A phenylalanine on a strand, flanked by a glutamate and a lysine, marked this site on a HypC/HybG/HupF family hydrogenase formation chaperone from Pseudomonadota. The binder was an antibody Fv. Nothing was tested at the bench; all structures and outcomes were computed.

Target: MCIGVPMRVLEHGEVMALCEGRGEFKRINMLLVGDCPPGSWVMTFLGAARNVLSEEDAAEINRALDELESILRGEAVFEGRLPDFTGSG

Starting design: VH: QVQLVQSGSELKKPGASVKVSCKASGYTFTQGELNWVRQAPGQGLEWMGWIVTDIGIPTYAQGFTGRFVFSLDTSVSTAYLQISSLKAEDTAVYYCARFLIGGSESSYDEDDKDVWGQGTTVTVSS VL: DIQMTQSPSTLSASVGDRVTITCRASQSVSVLVAWYQQKPGKAPKLLIYKADSLESGVPSRFSGSGSGTEFTLTISSLQPDDFATYYCQQLWGIPITFGQGTKLEIK

Backbone model:
Amino acid sequence: MCIGVPMRVLEHGEVMALCEGRGEFKRINMLLVGDCPPGSWVMTFLGAARNVLSEEDAAEINRALDELESILRGEAVFEGRLPDFTGSG
Amino acid sequence: QVQLVQSGSELKKPGASVKVSCKASGYTFTQGELNWVRQAPGQGLEWMGWIVTDIGIPTYAQGFTGRFVFSLDTSVSTAYLQISSLKAEDTAVYYCARFLIGGSESSYDEDDKDVWGQGTTVTVSS
Amino acid sequence: DIQMTQSPSTLSASVGDRVTITCRASQSVSVLVAWYQQKPGKAPKLLIYKADSLESGVPSRFSGSGSGTEFTLTISSLQPDDFATYYCQQLWGIPITFGQGTKLEIK
Repeated sequence: MCIGVPMRVLEHGEVMALCEGRGEFKRINMLLVGDCPPGSWVMTFLGAARNVLSEEDAAEINRALDELESILRGEAVFEGRLPDFTGSG
Repeated sequence: QVQLVQSGSELKKPGASVKVSCKASGYTFTQGELNWVRQAPGQGLEWMGWIVTDIGIPTYAQGFTGRFVFSLDTSVSTAYLQISSLKAEDTAVYYCARFLIGGSESSYDEDDKDVWGQGTTVTVSS
Repeated sequence: DIQMTQSPSTLSASVGDRVTITCRASQSVSVLVAWYQQKPGKAPKLLIYKADSLESGVPSRFSGSGSGTEFTLTISSLQPDDFATYYCQQLWGIPITFGQGTKLEIK
């Protein structure tokens, strides 16, 4: 299962932007969302930005991803359903 | 396994052209960019540019905007470097590569790998 | 363009020595520095990414540090297999740039 990941734009080039999120740095294809100023959040899926996120939405998604990672490491009991993080929706 | 396999070494005369191939396997070819790197004999590594493999848009470093052309054939997951009007100074090893920028143990993108082709030696001599 | 100035250009050392290679960027590159080892006739091999992260399969005697403009690669106890040329690379800006290399010679 591919999981969508919020990433923050650090530097924008012509097509590709340097982004940071969840301890990773990647160049992200920005064709679908266009130029975004540094500090913008985007939802990334398979190396491409799908949509722009508000800071609040990015934080909420990151909290859900933190819970998922905790469950996968065996650090916490998760009794709810896992969030849908697939970027394709 | 992620691999980049390049075409064999070439011996050319000045004024000729060469086309180096770089065939990718083991990852989604149309995701991200493919870099070209030059290394002249006894010299360091020099980034020539990249091509965004989704749509074929190249970016060339300064000094590589003339006789050097990046292209793709996505149907066979292959990138190409063409050098026209070859000069003796083009004698070098040419690499294709994907760079690992900053992954982590919890990476959600399994195609984020550092991979280099084996290199293609182009020798230009009279 | 971001220039990467690597020092020393050549380093002679003995098996068992601790060696340090440094790289200075002309402007901040955050932590986006990689270190490569290259042996004659071979493609570069990644050792360290993101300034201090050890690539899988690389011996733990290799380590990296730094952020911003100053970066180091350290080999804690030099082995005969470590005879090679080493390059730093920045991945923050376009063009991507490499240091000029350090040739590590074993005495």

Numbering is sequential along each chain, not an antibody scheme. Binder residues are marked heavy or light, and all others belong to the target. In the starting design, the first baseline, heavy CDR-H3 ran along Glu24 to Arg27, the light chain covered Phe25 and Leu18, and heavy CDR-H2 met Met16, Asn29 and Leu31.

Following heavy I101L and Y108G in CDR-H3, the modelled complex was about as stable, and the baseline stayed. Heavy Leu101 kept Phe25 and Lys26 but lost Arg27, and heavy Gly108 gave up the tyrosine's packing on Ile3 and Val5. Hydrogen bonds to Glu24 and Phe25 and a salt bridge to Lys26 also went. The contacts did not explain why this cost so little.

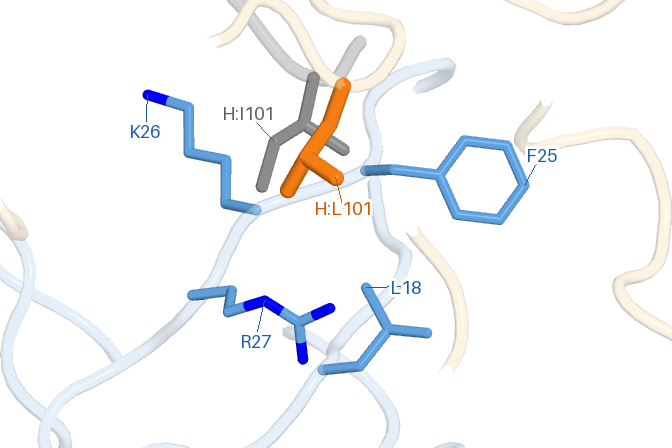
Heavy I101L beside Leu18, Phe25, Lys26 and Arg27, with the old side chain gray, the new one orange and target residues blue. The close-ups each come from a single predicted structure, whose polar contacts are dashed; the discussion ignores those that don't recur across predictions.

After heavy V52L and Y108S with light L91A, the binder was predicted to bind far more loosely. The original residues had packed on Met16, packed on Ile3 and Val5, and made a backbone hydrogen bond to Arg27, respectively. The variant could not be placed reliably, so the cause stayed unknown.

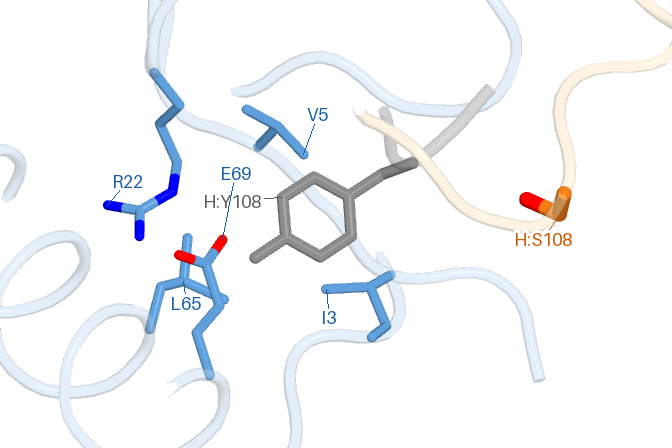
Heavy Y108S, laid onto the earlier pose, near Ile3, Val5 and Arg22.

The predicted change in binding for heavy I55F and S107W was negligible, and neither was kept. Heavy Phe55 in CDR-H2 rested on Leu31 as the isoleucine had. Heavy Trp107 exchanged the serine's hydrogen bonds to Glu24 for packing on Ile3, Leu68, Glu69 and Leu72, while heavy Tyr108 gained a hydrogen bond to Arg22. The gains perhaps just offset the losses.

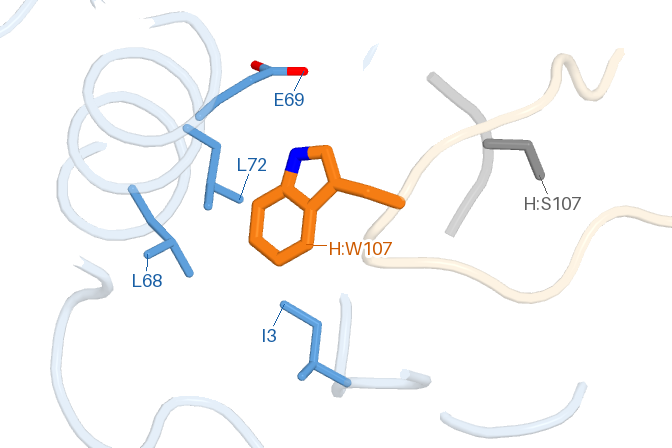
Heavy S107W in the new pose, against Ile3, Leu68, Glu69 and Leu72.

According to the prediction, heavy I101D and S104R made the binder much worse at holding the target. Heavy Asp101 kept only Lys26, losing Phe25 and Arg27. Heavy Arg104, replacing a serine that hardly reached the target, paired with Glu69 but approached the like charge of Arg22, and the pose shifted. A carboxylate was probably a poor substitute for hydrocarbon beside Phe25.

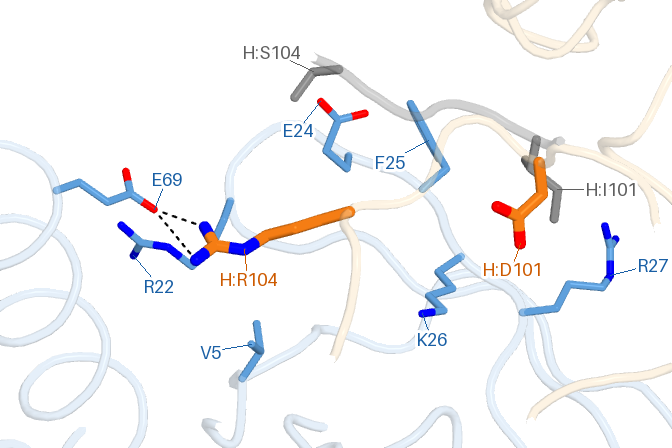
Heavy S104R and I101D in the new pose, with Arg22, Glu24, Phe25, Lys26 and Glu69.

With heavy G103S and light V31I, the computed complex was about equally stable, leaving the baseline in place. Heavy Ser103 only grazed Glu24, much as the glycine had, and light Ile31 in CDR-L1 packed on Phe25 like the valine. Both positions seemed to tolerate a little growth.

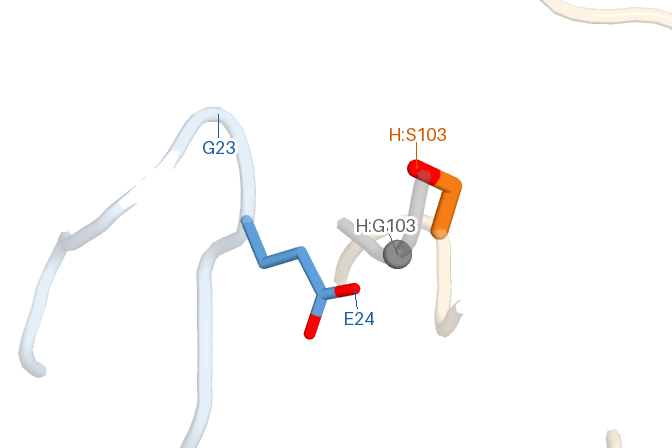
Heavy G103S beside Gly23 and Glu24.

After heavy G103Y and Y108D with light L91S, the binder was expected to bind more loosely. Heavy Tyr103 gained packing on Glu24, heavy Asp108 lost Ile3 and Val5, and light Ser91 kept the backbone bond to Arg27. The hydrogen bond from heavy Ser107 to Glu24 and the salt bridge from heavy Asp109 to Lys26 disappeared, but both had gone harmlessly in the first round, so they were an incomplete explanation.

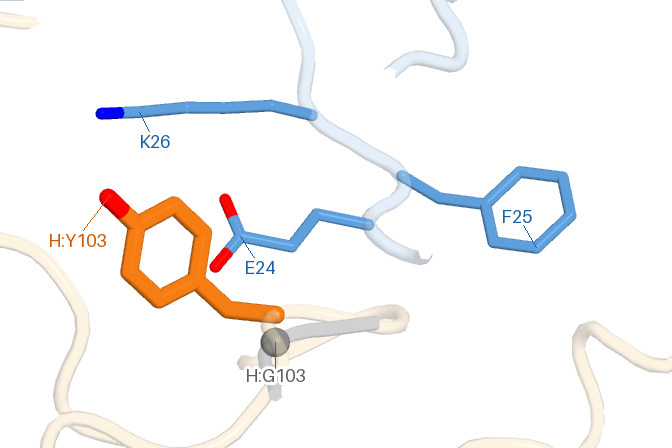
Heavy G103Y beside Glu24, Phe25 and Lys26.

For heavy I55F, G102L and S107H, the prediction was a large decrease in binding. Heavy Phe55 again lay on Leu31, while heavy His107 lost the bonds to Glu24. Heavy Leu102 packed on Glu24 but lacked the glycine's backbone pairing with Phe25, and light Lys50 let go of Gly23. Glycine may have allowed a closer approach to the strand than a side chain could.

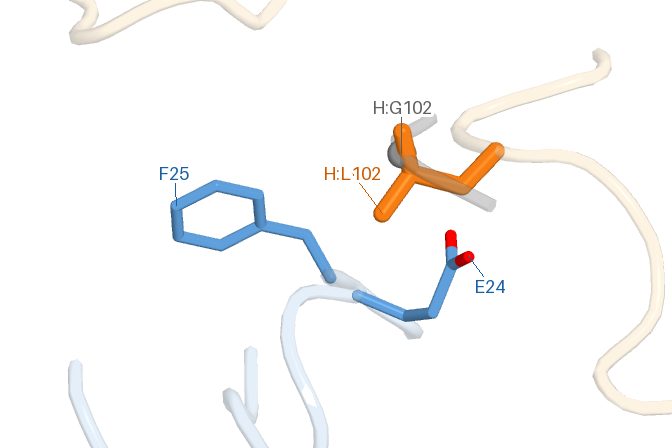
Heavy G102L beside Glu24 and Phe25.

Heavy W50V and Y108N with light S30V left the modelled binder far worse at holding the target, and no dependable pose emerged. Light Ser30 had only brushed Phe25, and heavy Tyr108 had already seemed dispensable. That cast suspicion on heavy Trp50, whose broad ring had covered Met16 and Arg27, a span too wide for valine.

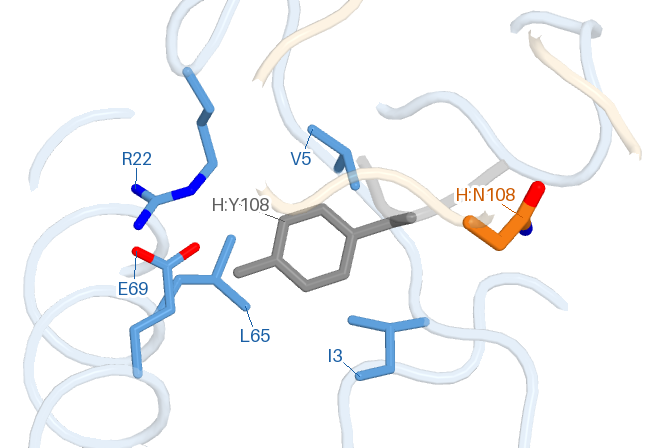
Heavy Y108N, laid onto the earlier pose, near Ile3, Val5 and Arg22.

Following heavy G103F and light L91I, the predicted complex was less stable. Heavy Phe103 scarcely met Glu24 despite its size, and light Ile91 in CDR-L3 retained the backbone bond to Arg27. A hydrogen bond to Glu24 passed from heavy Ser107 to heavy Ser104. These small changes did not account for the decline.

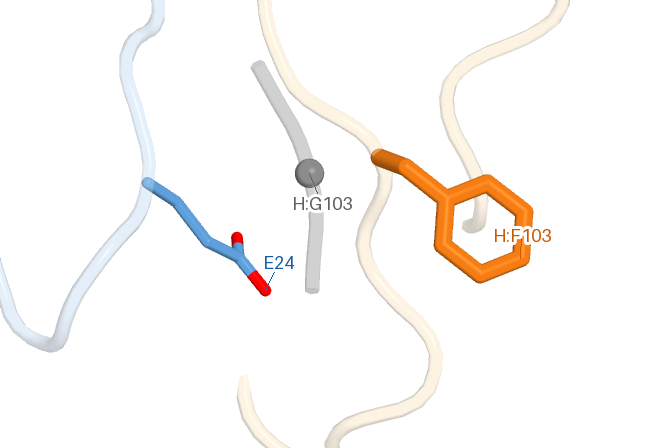
Heavy G103F beside Glu24.

After heavy G102Y and Y108N, the binder was predicted to bind much more loosely. Heavy Tyr102 packed on Lys26 instead of pairing with the Phe25 backbone, and heavy Asn108 made no lasting contact. The pose shifted and heavy Ile101 came off Phe25, again suggesting little room for bulk at heavy 102.

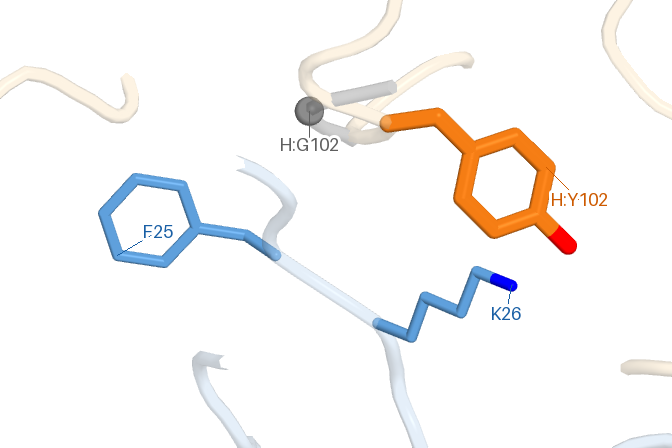
Heavy G102Y beside Phe25 and Lys26.

The computed effect of heavy S107N and light L32F was a steep drop in binding, with no trustworthy pose. Heavy Ser107 had bonded to Glu24, and light Leu32 in CDR-L1 had fitted against Leu18 and Phe25. Since heavy 107 had accepted tryptophan, crowding by the light-chain ring was plausible, though untested alone.

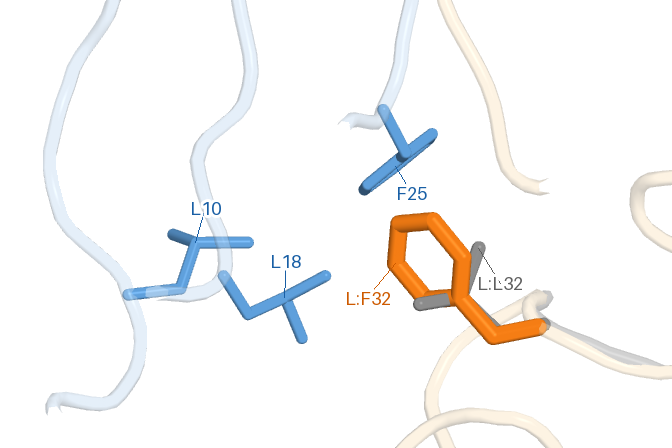
Light L32F, laid onto the earlier pose, near Leu10, Leu18 and Phe25.

According to the prediction, heavy G103R and S106D with light S30R made the binder better at holding the target, and this became the baseline. All three positions had been marginal. Light Arg30 now formed a salt bridge with Glu20 and packed on Phe25, a good use of a long chain with a charged tip. Heavy Asp106 paired with Arg73 despite nearby Glu69, while heavy Arg103 only skimmed Glu24. The new charge pairs probably helped, but their shares could not be separated.

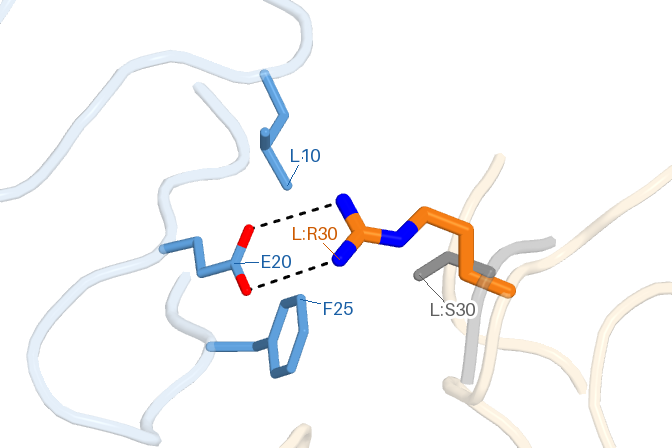
Light S30R beside Leu10, Glu20 and Phe25.

With heavy E33D and light I94T, the modelled complex was about as stable as the new baseline, which stayed. Heavy Asp33 in CDR-H1 remained at the fringe of Met16 and Arg27, and light Thr94 lost a faint touch on Arg27. Neither position appeared to contribute much.

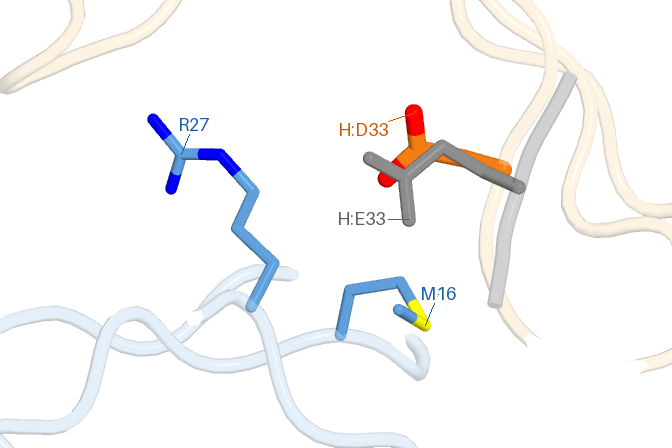
Heavy E33D beside Met16 and Arg27.

After heavy V52E and D106K with light L32H, the binder was expected to bind far more loosely, and its pose was uncertain. The substitutions put a charge where valine had packed on Val15 and Met16, reversed the charge that had paired with Arg73, and set a polar ring against Leu18 and Phe25. Any of these could have done the harm.

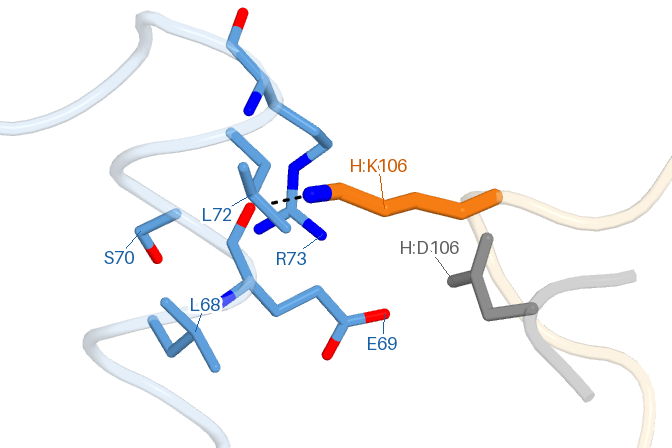
Heavy D106K near Leu68, Glu69 and Arg73.

The predicted change for heavy Q31I and I101V was an increase in binding, and both joined the baseline. Heavy Ile31 in CDR-H1 packed on Leu46 as the glutamine had, but with a better-matched nonpolar surface. Heavy Val101 kept Phe25 while releasing Leu18, Lys26 and Arg27. Heavy Ser104 gained a backbone bond to Glu24, heavy Asp106 no longer sat close to Glu69, and heavy Asp109 lost its salt bridge to Lys26. The loop may have settled more comfortably, though neither substitution was isolated.

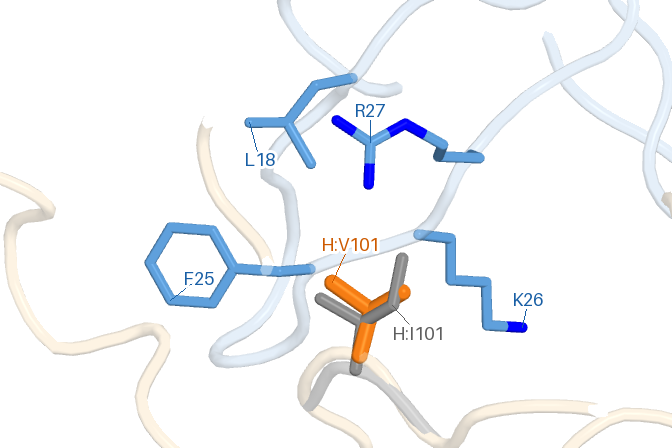
Heavy I101V beside Leu18, Phe25, Lys26 and Arg27.

Heavy G32I, P58K and R103Y made the binder much worse at holding the target in the prediction. Heavy Ile32 and heavy Lys58 lost slight contacts with Met16 and Glu14, respectively, and heavy Tyr103 stayed peripheral. The binder adopted a different pose, possibly because replacing a glycine and a proline reshaped CDR-H1 and CDR-H2.

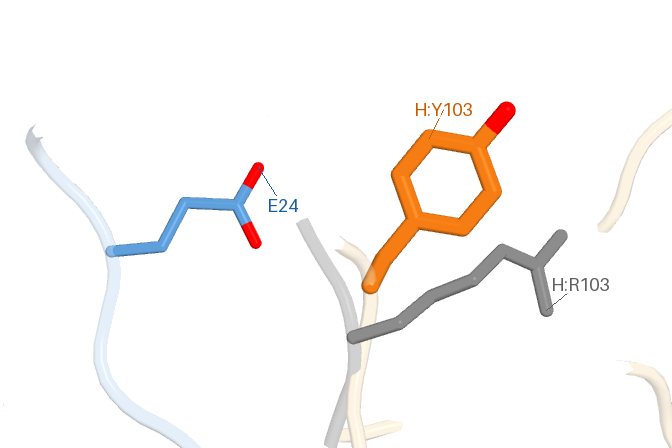
Heavy R103Y in the new pose, near Glu24.

The best design carried heavy Q31I, I101V, G103R and S106D with light S30R. It was predicted to bind far better than the start, with a confidently modelled interface.

Final design: VH: QVQLVQSGSELKKPGASVKVSCKASGYTFTIGELNWVRQAPGQGLEWMGWIVTDIGIPTYAQGFTGRFVFSLDTSVSTAYLQISSLKAEDTAVYYCARFLVGRSEDSYDEDDKDVWGQGTTVTVSS VL: DIQMTQSPSTLSASVGDRVTITCRASQSVRVLVAWYQQKPGKAPKLLIYKADSLESGVPSRFSGSGSGTEFTLTISSLQPDDFATYYCQQLWGIPITFGQGTKLEIK

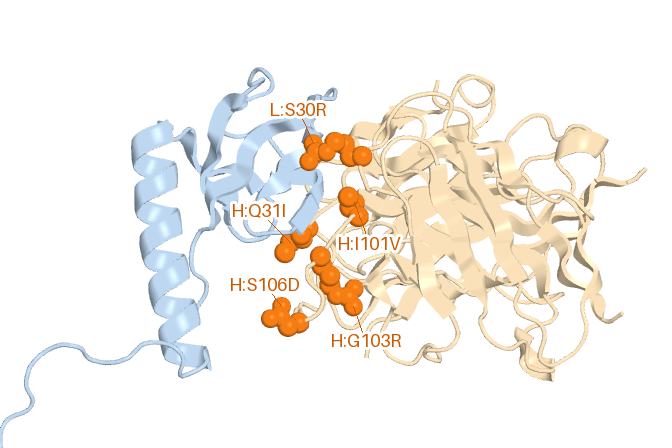
The final complex, target pale blue and binder pale orange, with side chains that differ from the start as orange spheres.

The predictions favored enclosing Phe25 with aliphatic side chains at heavy 101, light 31 and light 32, alongside light Lys50 and a light Arg30 that also reached Glu20. Backbone hydrogen bonds ran from heavy Gly102 to Phe25, heavy Ser104 to Glu24, and light Leu91 and Trp92 to Arg27. Large rings suited heavy 50, over Met16 and Arg27, and light 92, over Leu10 and Leu18. Nonpolar residues at heavy 31, 52, 55 and 57 covered Leu46, Met16, Val15 and Leu31, while heavy Asp54 bonded to Asn29. The salt bridges to Lys26 and Arg73 were absent from the final interface and seemed optional.

The predictions disfavored bulk at heavy 102, aromatics at heavy 103 or light 32, acid at heavy 101, and replacing heavy Trp50 or Val52. Each of these came with other substitutions, so they remained cautions rather than proven causes.